# Nanobody design against a GTP cyclohydrolase 1 type 2 homolog

The target is a GTP cyclohydrolase 1 type 2 homolog from Bacteroidales.

Target sequence: MKIKQIVSALERFAPLPLQDGFDNAGLQIGLTEAEATGALLCLDVTEAVLDEAIALGYNLVISHHPLIFKGYKSITGKDYVERCILKAIKNDIVIYSAHTNLDNAYGGVNYKIAEKIGLKNLQVLEPKENSLQDDLTQAGAGMVGELDEPETELEFLKRIKKTFEVGCVRHNRLTGREIQKVSLCGGAGAFLLPQAIRAGADVFITGEIKYHDYFGHEGDILMAEIGHYESEQYTKEIFYSIIRDLFPNFALQSSKINTNPIKYL

Starting nanobody, numbered sequentially: EVQLQESGGGLVQAGGSLRLSCAASGSTSGFFRSGWYRQAPGKQREVVAVIGLFDFKNYVDSVKGRFTISRDNAKNTVYLQMNSLKPEDTAVYYCNVIFFLGEHDSEWGKGTLVTVSS

A model of the two together, with the target as the first chain:
């Protein structure tokens, strides 16, 4: 089986045109005409993840975050990206990333986050045009949905902390209302706060919220920052499910390495 | 090539129930999304319910709480359980499937008529 068959399946699920304008999703390194020996799934490509792929004999690494975000004038091992590029090439490892196209895809990252929280009646916060031809199969940024039963704000935040294995939940002042309509965006999704407010959400959850983004919303909506890695950690389950379903005998593994660069004291 | 066949339509009194089935045959690897659409006489086809890869279910507002979409992957079959039927639900119901792989992005069934009498 060729690597390009796996890449084509991922691109049908999360078409590259769905990515945000700043992004560099897609093939990062290598030639997709090569025969696939196995795929290792991760959030971020690191030297340790590449060493894991080498030890497994796998020649495909699929990440959520692109390894290469900017152009390089030389590749001489000066930073971790250049060292990963050299290691991948020297070991014939193809690197592919599904990034904001996967965030925006129907059934993508934000749908997975909503599933982990237990939301129903899902709608994206900011629709994008896609090849699907109906209002119920939405691609776009963010997500809003409803819990079956309302929860207190503290009950909800503690449950999210546990569900996403969050070291520290940062949040604004509690509103004093129960949580039932939940809005979210994995990763750095604070730009969707206006859409979450317009949707009438009780809470907005994302991976990163800047200090000044909290200002002016007291009493209007609960805002919670749960960590970039933590919010997206289940993205590997999307890759795993697509590839396992289509290629049931293919060698496939989620990386056992925790690549979260952030620690809590 | 995938072929879709709907069944389970018919005549039913208001307040009644029907269960539609959509069976897929042929090469059936990788259903990304399955859905039910309907077209009443003189109206545009509208989406009724969808079920995604991870069983995400969405419904048009007019059927929420009355209709349930479900899937049996072992049988390559999608179902629409239609309860508390109203005359407004009268339409030809179509199954649609979107694939990960294959020559086509999607396939449609031929339709099954549902008539709800007062």
């Amino acid at each position: 089986m060729k690597i390009k068959q796996i890449v084509s399946a991922l691109e049908r699920f999360a078409p590259l045109p769905l990515q945000d304008g700043f992004d560099n999703a897609g093939l990062q390194i290598g030639l997709t005409e090569a025969e696939a020996t196995g795929a290792l799934l991760c959030l971020d490509v690191t030297e340790a993840v590449l060493d894991e792929a080498i030890a497994l004999g796998y020649n495909l690494v699929i990440s959520h975050h692109p390894l290469i975000f900017k152009g390089y004038k030389s590749i001489t091992g000066k930073d971790y990206v250049e060292r990963c590029i050299l290691k991948a090439i020297k070991n014939d490892i193809v690197i592919y990333s599904a990034h904001t196209n996967l965030d925006n895809a129907y059934g993508g990252v934000n749908y997975k986050i909503a599933e982990k929280i237990g939301l129903k009646n899902l709608q994206v916060l900011e629709p994008k045009e896609n090849s699907l031809q109906d209002d119920l199969t939405q691609a776009g940024a963010g997500m809003v949905g409803e819990l079956d039963e309302p929860e207190t704000e503290l009950e909800f935040l503690k449950r999210i902390k546990k569900t996403f294995e969050v070291g520290c939940v940062r949040h604004n002042r509690l509103t004093g209302r129960e949580i039932q309509k939940v809005s979210l965006c994995g990763g750095a999704g604070a730009f969707l706060l206006p859409q979450a407010i317009r949707a009438g959400a009780d809470v907005f959850i994302t991976g990163e919220i800047k200090y000044h983004d909290y200002f002016g919303h007291e009493g209007d909506i609960l805002m919670a920052e749960i960590g970039h890695y933590e919010s997206e950690q289940y993205t590997k389950e999307i890759f795993y499910s697509i590839i396992r379903d289509l290629f049931p005998n293919f060698a496939l593994q989620s990386s056992k390495i925790n690549t979260n660069p952030i620690k809590y004291l | 090539e995938v072929q879709l066949q709907e069944s389970g339509g018919g005549l039913v009194q208001a307040g009644g129930s029907l269960r539609l089935s959509c069976a897929a045959s042929g090469s059936t690897s990788g259903f990304f999304r399955s859905g039910w659409y309907r077209q009443a006489p003189g109206k545009q086809r509208e989406v009724v319910a969808v079920i995604g890869l991870f069983d995400f279910k969405n419904y048009v507002d007019s059927v929420k709480g009355r209709f349930t979409i479900s899937r049996d992957n072992a049988k390559n079959t999608v179902y629409l359980q239609m309860n508390s039927l109203k005359p407004e639900d009268t339409a030809v119901y179509y199954c649609n499937v979107i694939f990960f792989l294959g020559e086509h992005d999607s396939e449609w069934g031929k339709g099954t008529l549902v008539t709800v009498s007062s």

All structures and binding effects here are computed predictions, not measurements.

## Design 1

Q: Rate F32S/Y59L against the starting binder, our reference: helps, hurts, or neutral?

A: Hurts badly, by prediction, leaving no reliable pose. In CDR1, F32 rests against target F13, Y106 and L132, a hydrophobic patch that serine is probably too small and polar to cover. CDR2's Y59 only grazes target L136.

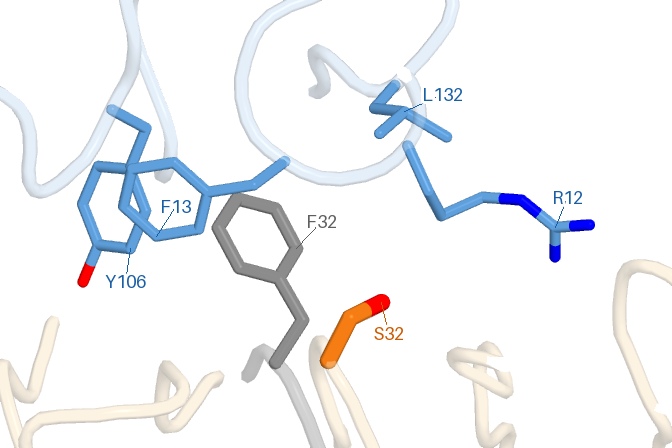
F32S near target R12, F13, Y106 and L132, with the old side chain gray, the new one orange and target residues blue. The close-ups each come from a single predicted structure, whose polar contacts are dashed; some don't hold up in repeat predictions, and the text doesn't count them.

## Design 2

Q: By your best estimate, does G30Y/L53Q/I98V/F100R strengthen, weaken or preserve binding?

A: Weakens it greatly, by this estimate, and the pose is uncertain. CDR2's L53 and CDR3's F100 both contact target F13, and F100 also reaches target I242 and L246. Glutamine and arginine plausibly suit this greasy surface poorly.

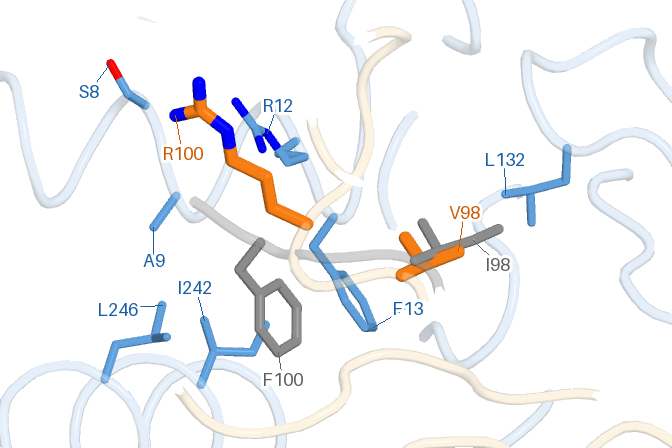
F100R and I98V, overlaid on the reference pose, near target R12, F13, L132 and L246.

## Design 3

Q: If we make F32L/R33L/F56Y/D105P, do we lose affinity?

A: No, predicted affinity is roughly kept, and the reference stays. CDR2's Y56 adds hydrogen bonds to target E115 and the backbone of target Y111, while CDR1's L33 gives up a salt bridge to target D134. Gains and losses may cancel.

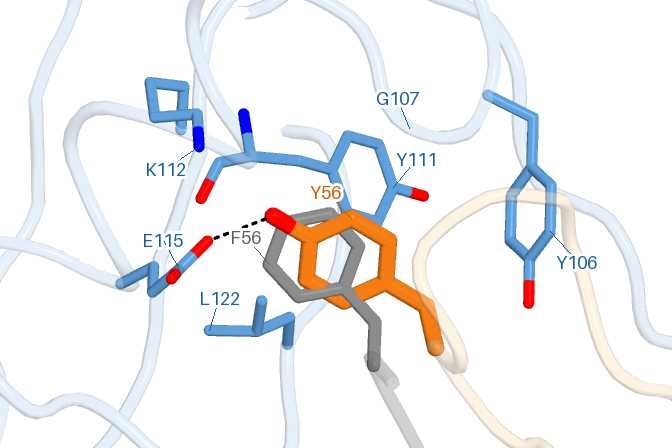
F56Y near target Y106, Y111, E115 and L122.

## Design 4

Q: Can V50Y/L53N/F56K/F99W be regarded as beneficial for engaging the target?

A: No, it is predicted to be highly detrimental, with no dependable pose. Lysine removes the ring lying against target Y111 and L122, asparagine puts a polar group beside target F13, and tyrosine may crowd target L136 where CDR2's V50 fits.

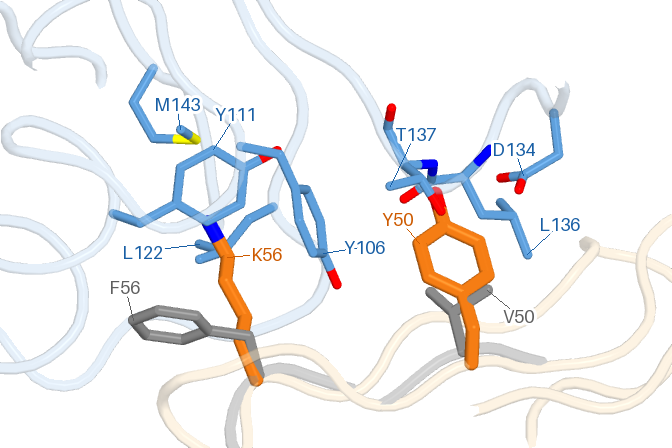
F56K and V50Y, overlaid on the reference pose, near target Y111, L122 and L136.

## Design 5

Q: What happens to binding when the binder carries F32V/G52L/F99I/L101A?

A: Predicted binding deteriorates sharply, and no convincing pose emerges. Shortening F32 and CDR3's L101 may strip hydrophobic cover from target F13, A9 and L246, although the other mutations could contribute.

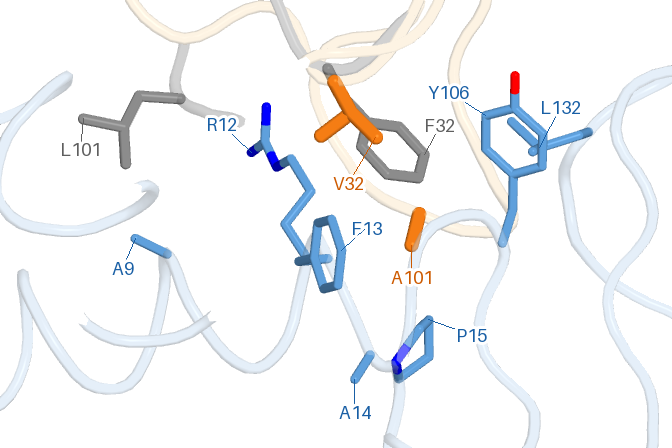
L101A and F32V, overlaid on the reference pose, near target A9, F13 and Y106.

## Design 6

Q: Rate F32L/F56W/F100L/G102P: helps, hurts, or neutral?

A: Helps greatly, by prediction, and this becomes the reference. W56 keeps contact with target Y111, E115 and L122 and adds packing and a backbone hydrogen bond with target Y106. L32 shifts toward target R12, L100 meets target A9 and L246, and P102 reaches target S8. The broader ring and a proline-stiffened CDR3 may both help, but neither is tested alone.

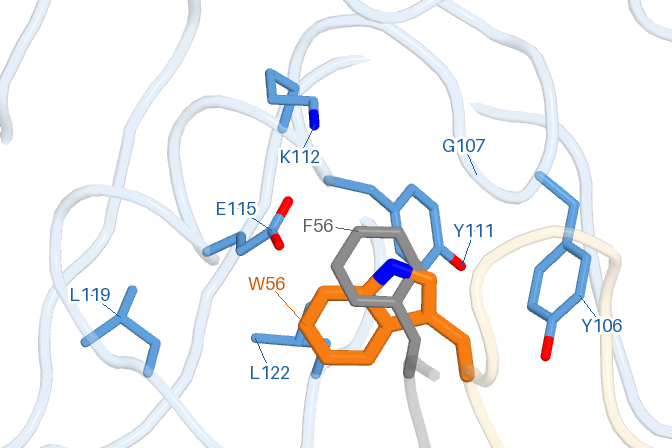
F56W near target Y106, Y111, E115 and L122.

## Design 7

Q: Would you estimate that R33D/W56F/I98V/L100N strengthens, weakens or preserves binding?

A: Weakens it severely, by this estimate, with no trustworthy pose. Aspartate replaces R33's salt bridge with a charge likely to repel target D134. Asparagine puts an amide against nonpolar target A9 and L246, and position 56 loses its larger ring.

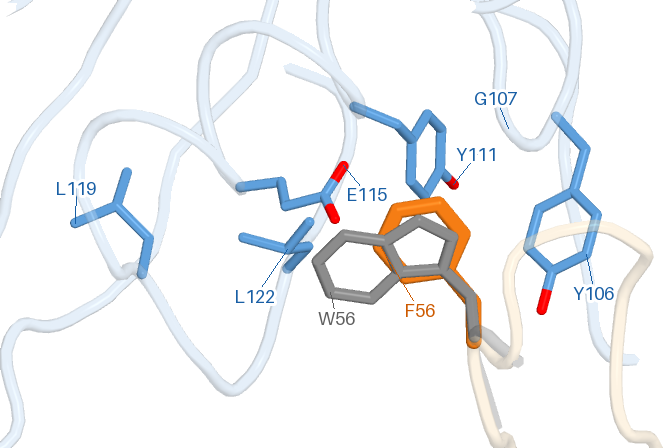
W56F, overlaid on the reference pose, near target Y106, Y111 and L122.

## Design 8

Q: If we make G52F/F99W, do we lose affinity?

A: No, we gain predicted affinity, and both mutations join the reference. CDR2's G52 hardly reaches target Y106, whereas F52 nestles against target F13, Y106 and G107, apparently filling an aromatic-lined gap. W99 keeps the backbone hydrogen bond to target R12. Binder L101 gains contact with target Q5 and A9, though the binder's hydrogen bonds to target Y106 disappear.

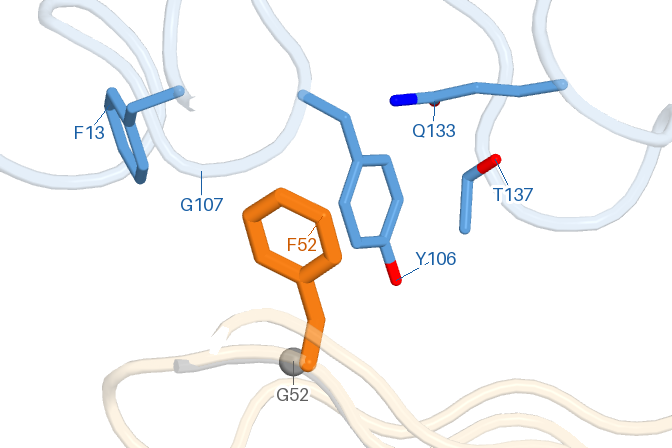
G52F near target F13, Y106 and G107.

## Design 9

Q: Is G30L/L32I/F52Y/F54I beneficial for engaging the target?

A: No, it is predicted to be very detrimental. In CDR2, I54 loses F54's contacts with target F13 and I238. I32 also leaves target F13, and Y52 trades target G107 for T137. L30's new contact with target L246 apparently cannot offset the thinner packing.

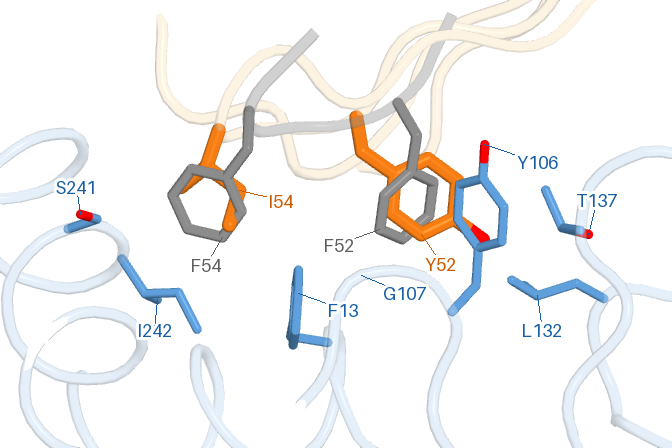
F54I and F52Y near target F13, Y106, T137 and S241.

## Design 10

Q: What happens to binding with F52I/N58V/Y59F/P102A?

A: Binding probably deteriorates, as modelled. I52 touches target Y106 and T137 but no longer F13 or G107, suggesting that a flat ring fits better. CDR2's V58 loses asparagine's hydrogen bond to the backbone of target L136.

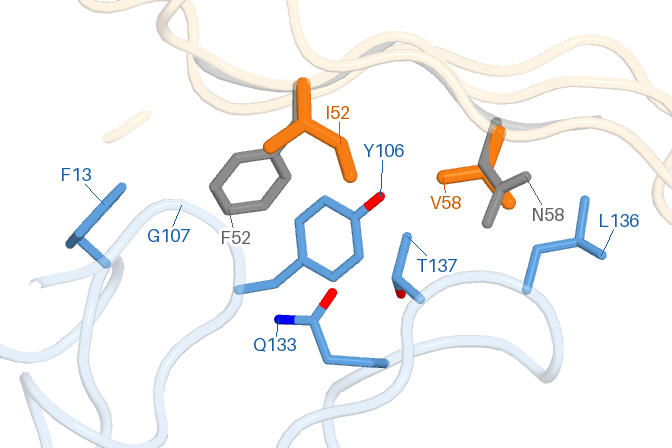
F52I and N58V near target F13, Y106 and L136.

## Design 11

Q: Rate L53W/F54K: helps, hurts, or neutral?

A: Hurts, by prediction. W53 retains target F13 and I242 and adds S241, but K54 abandons target F13 and I238 and merely brushes S241. As in design 9, losing the ring at 54 is a plausible cause.

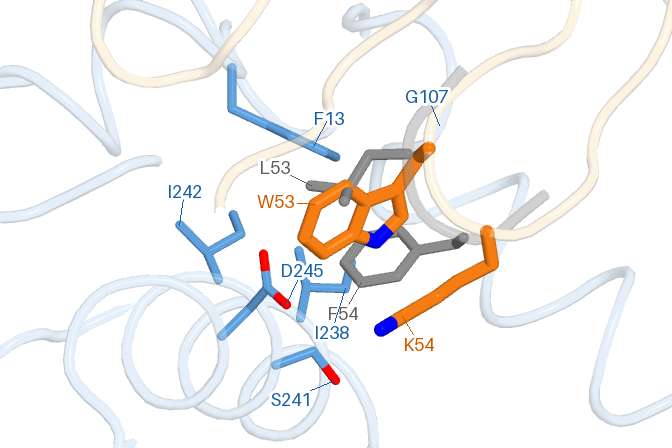
F54K and L53W near target F13, I238, S241 and I242.

## Design 12

Q: What is your estimate for S29A/N58D/Y59R/L101F: stronger, weaker or preserved binding?

A: Much weaker, by this estimate. L101 spans target Q5, S8, A9, L246 and F247, whereas the more rigid F101 keeps only the last two. D58 loses the hydrogen bond to target L136's backbone, perhaps because aspartate's side chain cannot donate one.

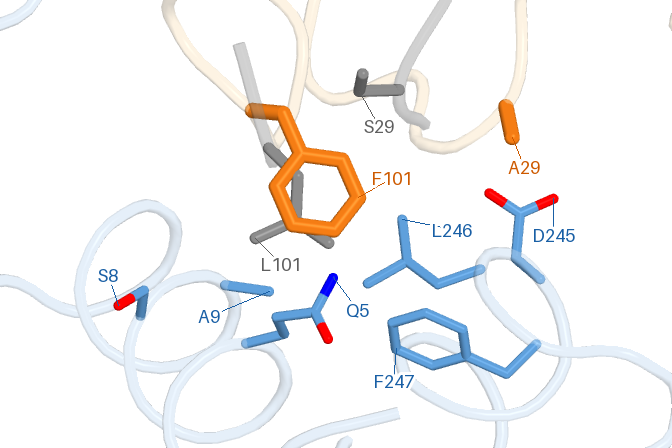
L101F and S29A near target Q5, A9, L246 and F247.

## Design 13

Q: If we make L32W/N58S/Y59R/P102I, do we lose affinity?

A: Yes, predicted affinity falls steeply. W32 keeps target F13 but loses R12, and S58 loses the hydrogen bond to target L136. Binder W56 also leaves target Y106, so the bulky tryptophan at 32 may disturb the overall fit.

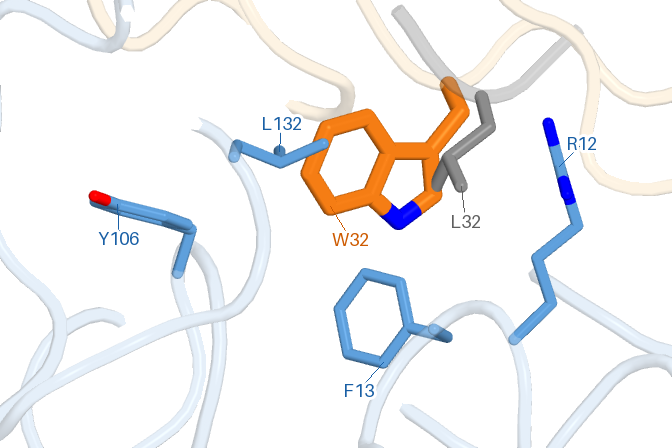
L32W near target R12, F13 and Y106.

## Design 14

Q: Can L53V/W56F/I98F/W99F be regarded as beneficial?

A: No, it is predicted to be detrimental. The shorter V53 loses target I242, and F56 gains target G107 but loses E115 and L122, suggesting that reach matters. F99 preserves the backbone hydrogen bond to target R12.

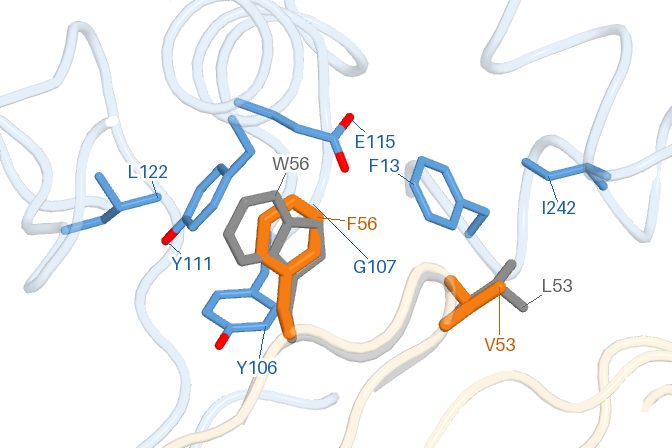
W56F and L53V near target F13, E115, L122 and I242.

## Design 15

Q: What happens to binding with S29I/L32W/V50Y/D105W?

A: Modelled binding deteriorates drastically, and the pose is unresolved. Larger rings may crowd L32's place beside target R12 and F13, and V50's beside target L136 and T137. In CDR3, D105W also removes a salt bridge to target R12.

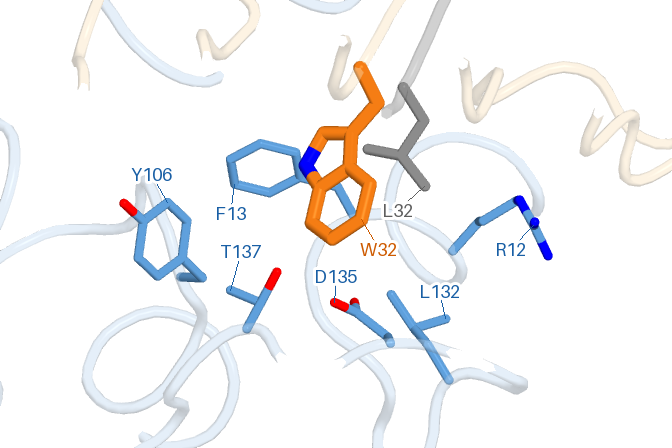
L32W near target R12, F13 and Y106.

## Design 16

Q: Rate R33Q/K57T: helps, hurts, or neutral?

A: About neutral, by prediction, so neither is kept. Q33 gives up the salt bridge to target D134 and the hydrogen bond to target T137. As in design 3, that bridge seems dispensable. CDR2 position 57 only skims target Y106 either way.

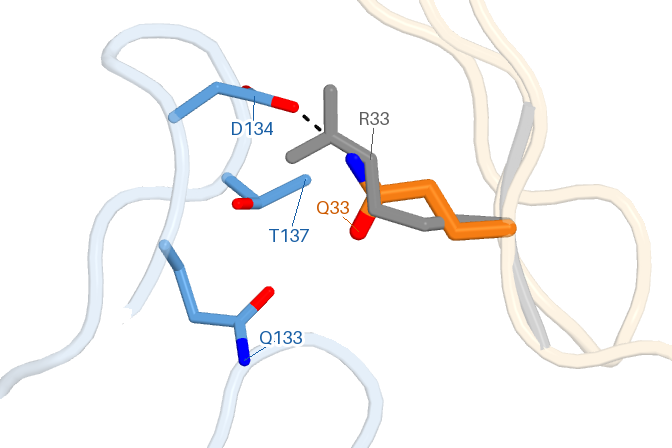
R33Q near target Q133, D134 and T137.

## Design 17

Q: By your estimate, does N58S/I98R strengthen, weaken or preserve binding?

A: Roughly preserves it, by this estimate, and the reference stands. Here S58 hydrogen-bonds to both target Y106 and L136's backbone. CDR3's R98 forms a salt bridge with target D134 but approaches the like-charged target R12. Binder L101 loses target Q5, A9 and F247, so these effects may balance.

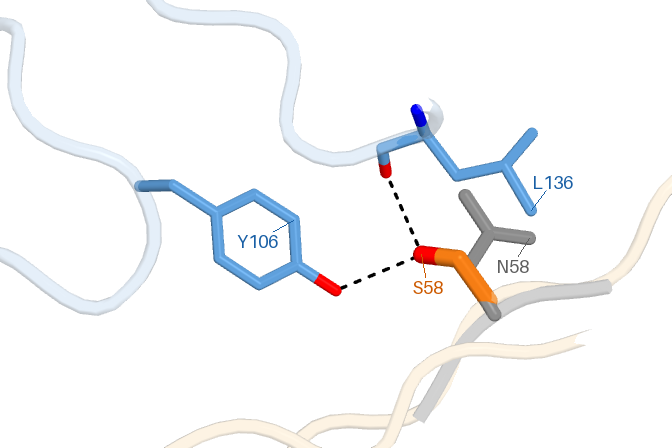
N58S near target Y106 and L136.

## What the predictions favor

The best is design 8, carrying F32L/G52F/F56W/F99W/F100L/G102P, with a confidently modelled interface and far better predicted binding than the start.

Final sequence: EVQLQESGGGLVQAGGSLRLSCAASGSTSGFLRSGWYRQAPGKQREVVAVIFLFDWKNYVDSVKGRFTISRDNAKNTVYLQMNSLKPEDTAVYYCNVIWLLPEHDSEWGKGTLVTVSS

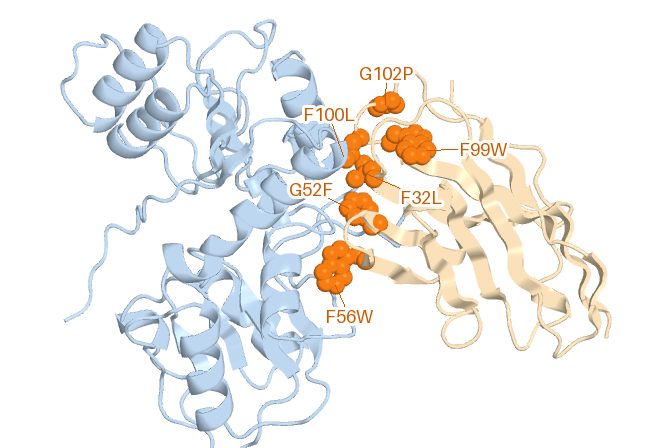
The final complex, with the target pale blue, the binder pale orange and side chains that differ from the start as orange spheres.

Since mutations come in groups, preferences at single positions are inferences. The predictions favor hydrophobic cover around target F13, supplied by binder L32, F52, L53 and F54, with rings at 52 and 54. They favor a large aromatic at binder 56, against target Y106, Y111, E115 and L122. In CDR3, they favor leucines at 100 and 101 facing target A9 and its surroundings, followed by proline.

Binder V50 and a hydrogen-bond donor at 58 suit target L136. Target R12 pairs with binder D105 and the backbone of W99, while the salt bridge from binder R33 appears optional.

The predictions argue against polar or charged replacements at binder 32, 53, 54 and 100, lysine at 56, aspartate near target D134, and oversized residues such as tryptophan at 32 or tyrosine at 50.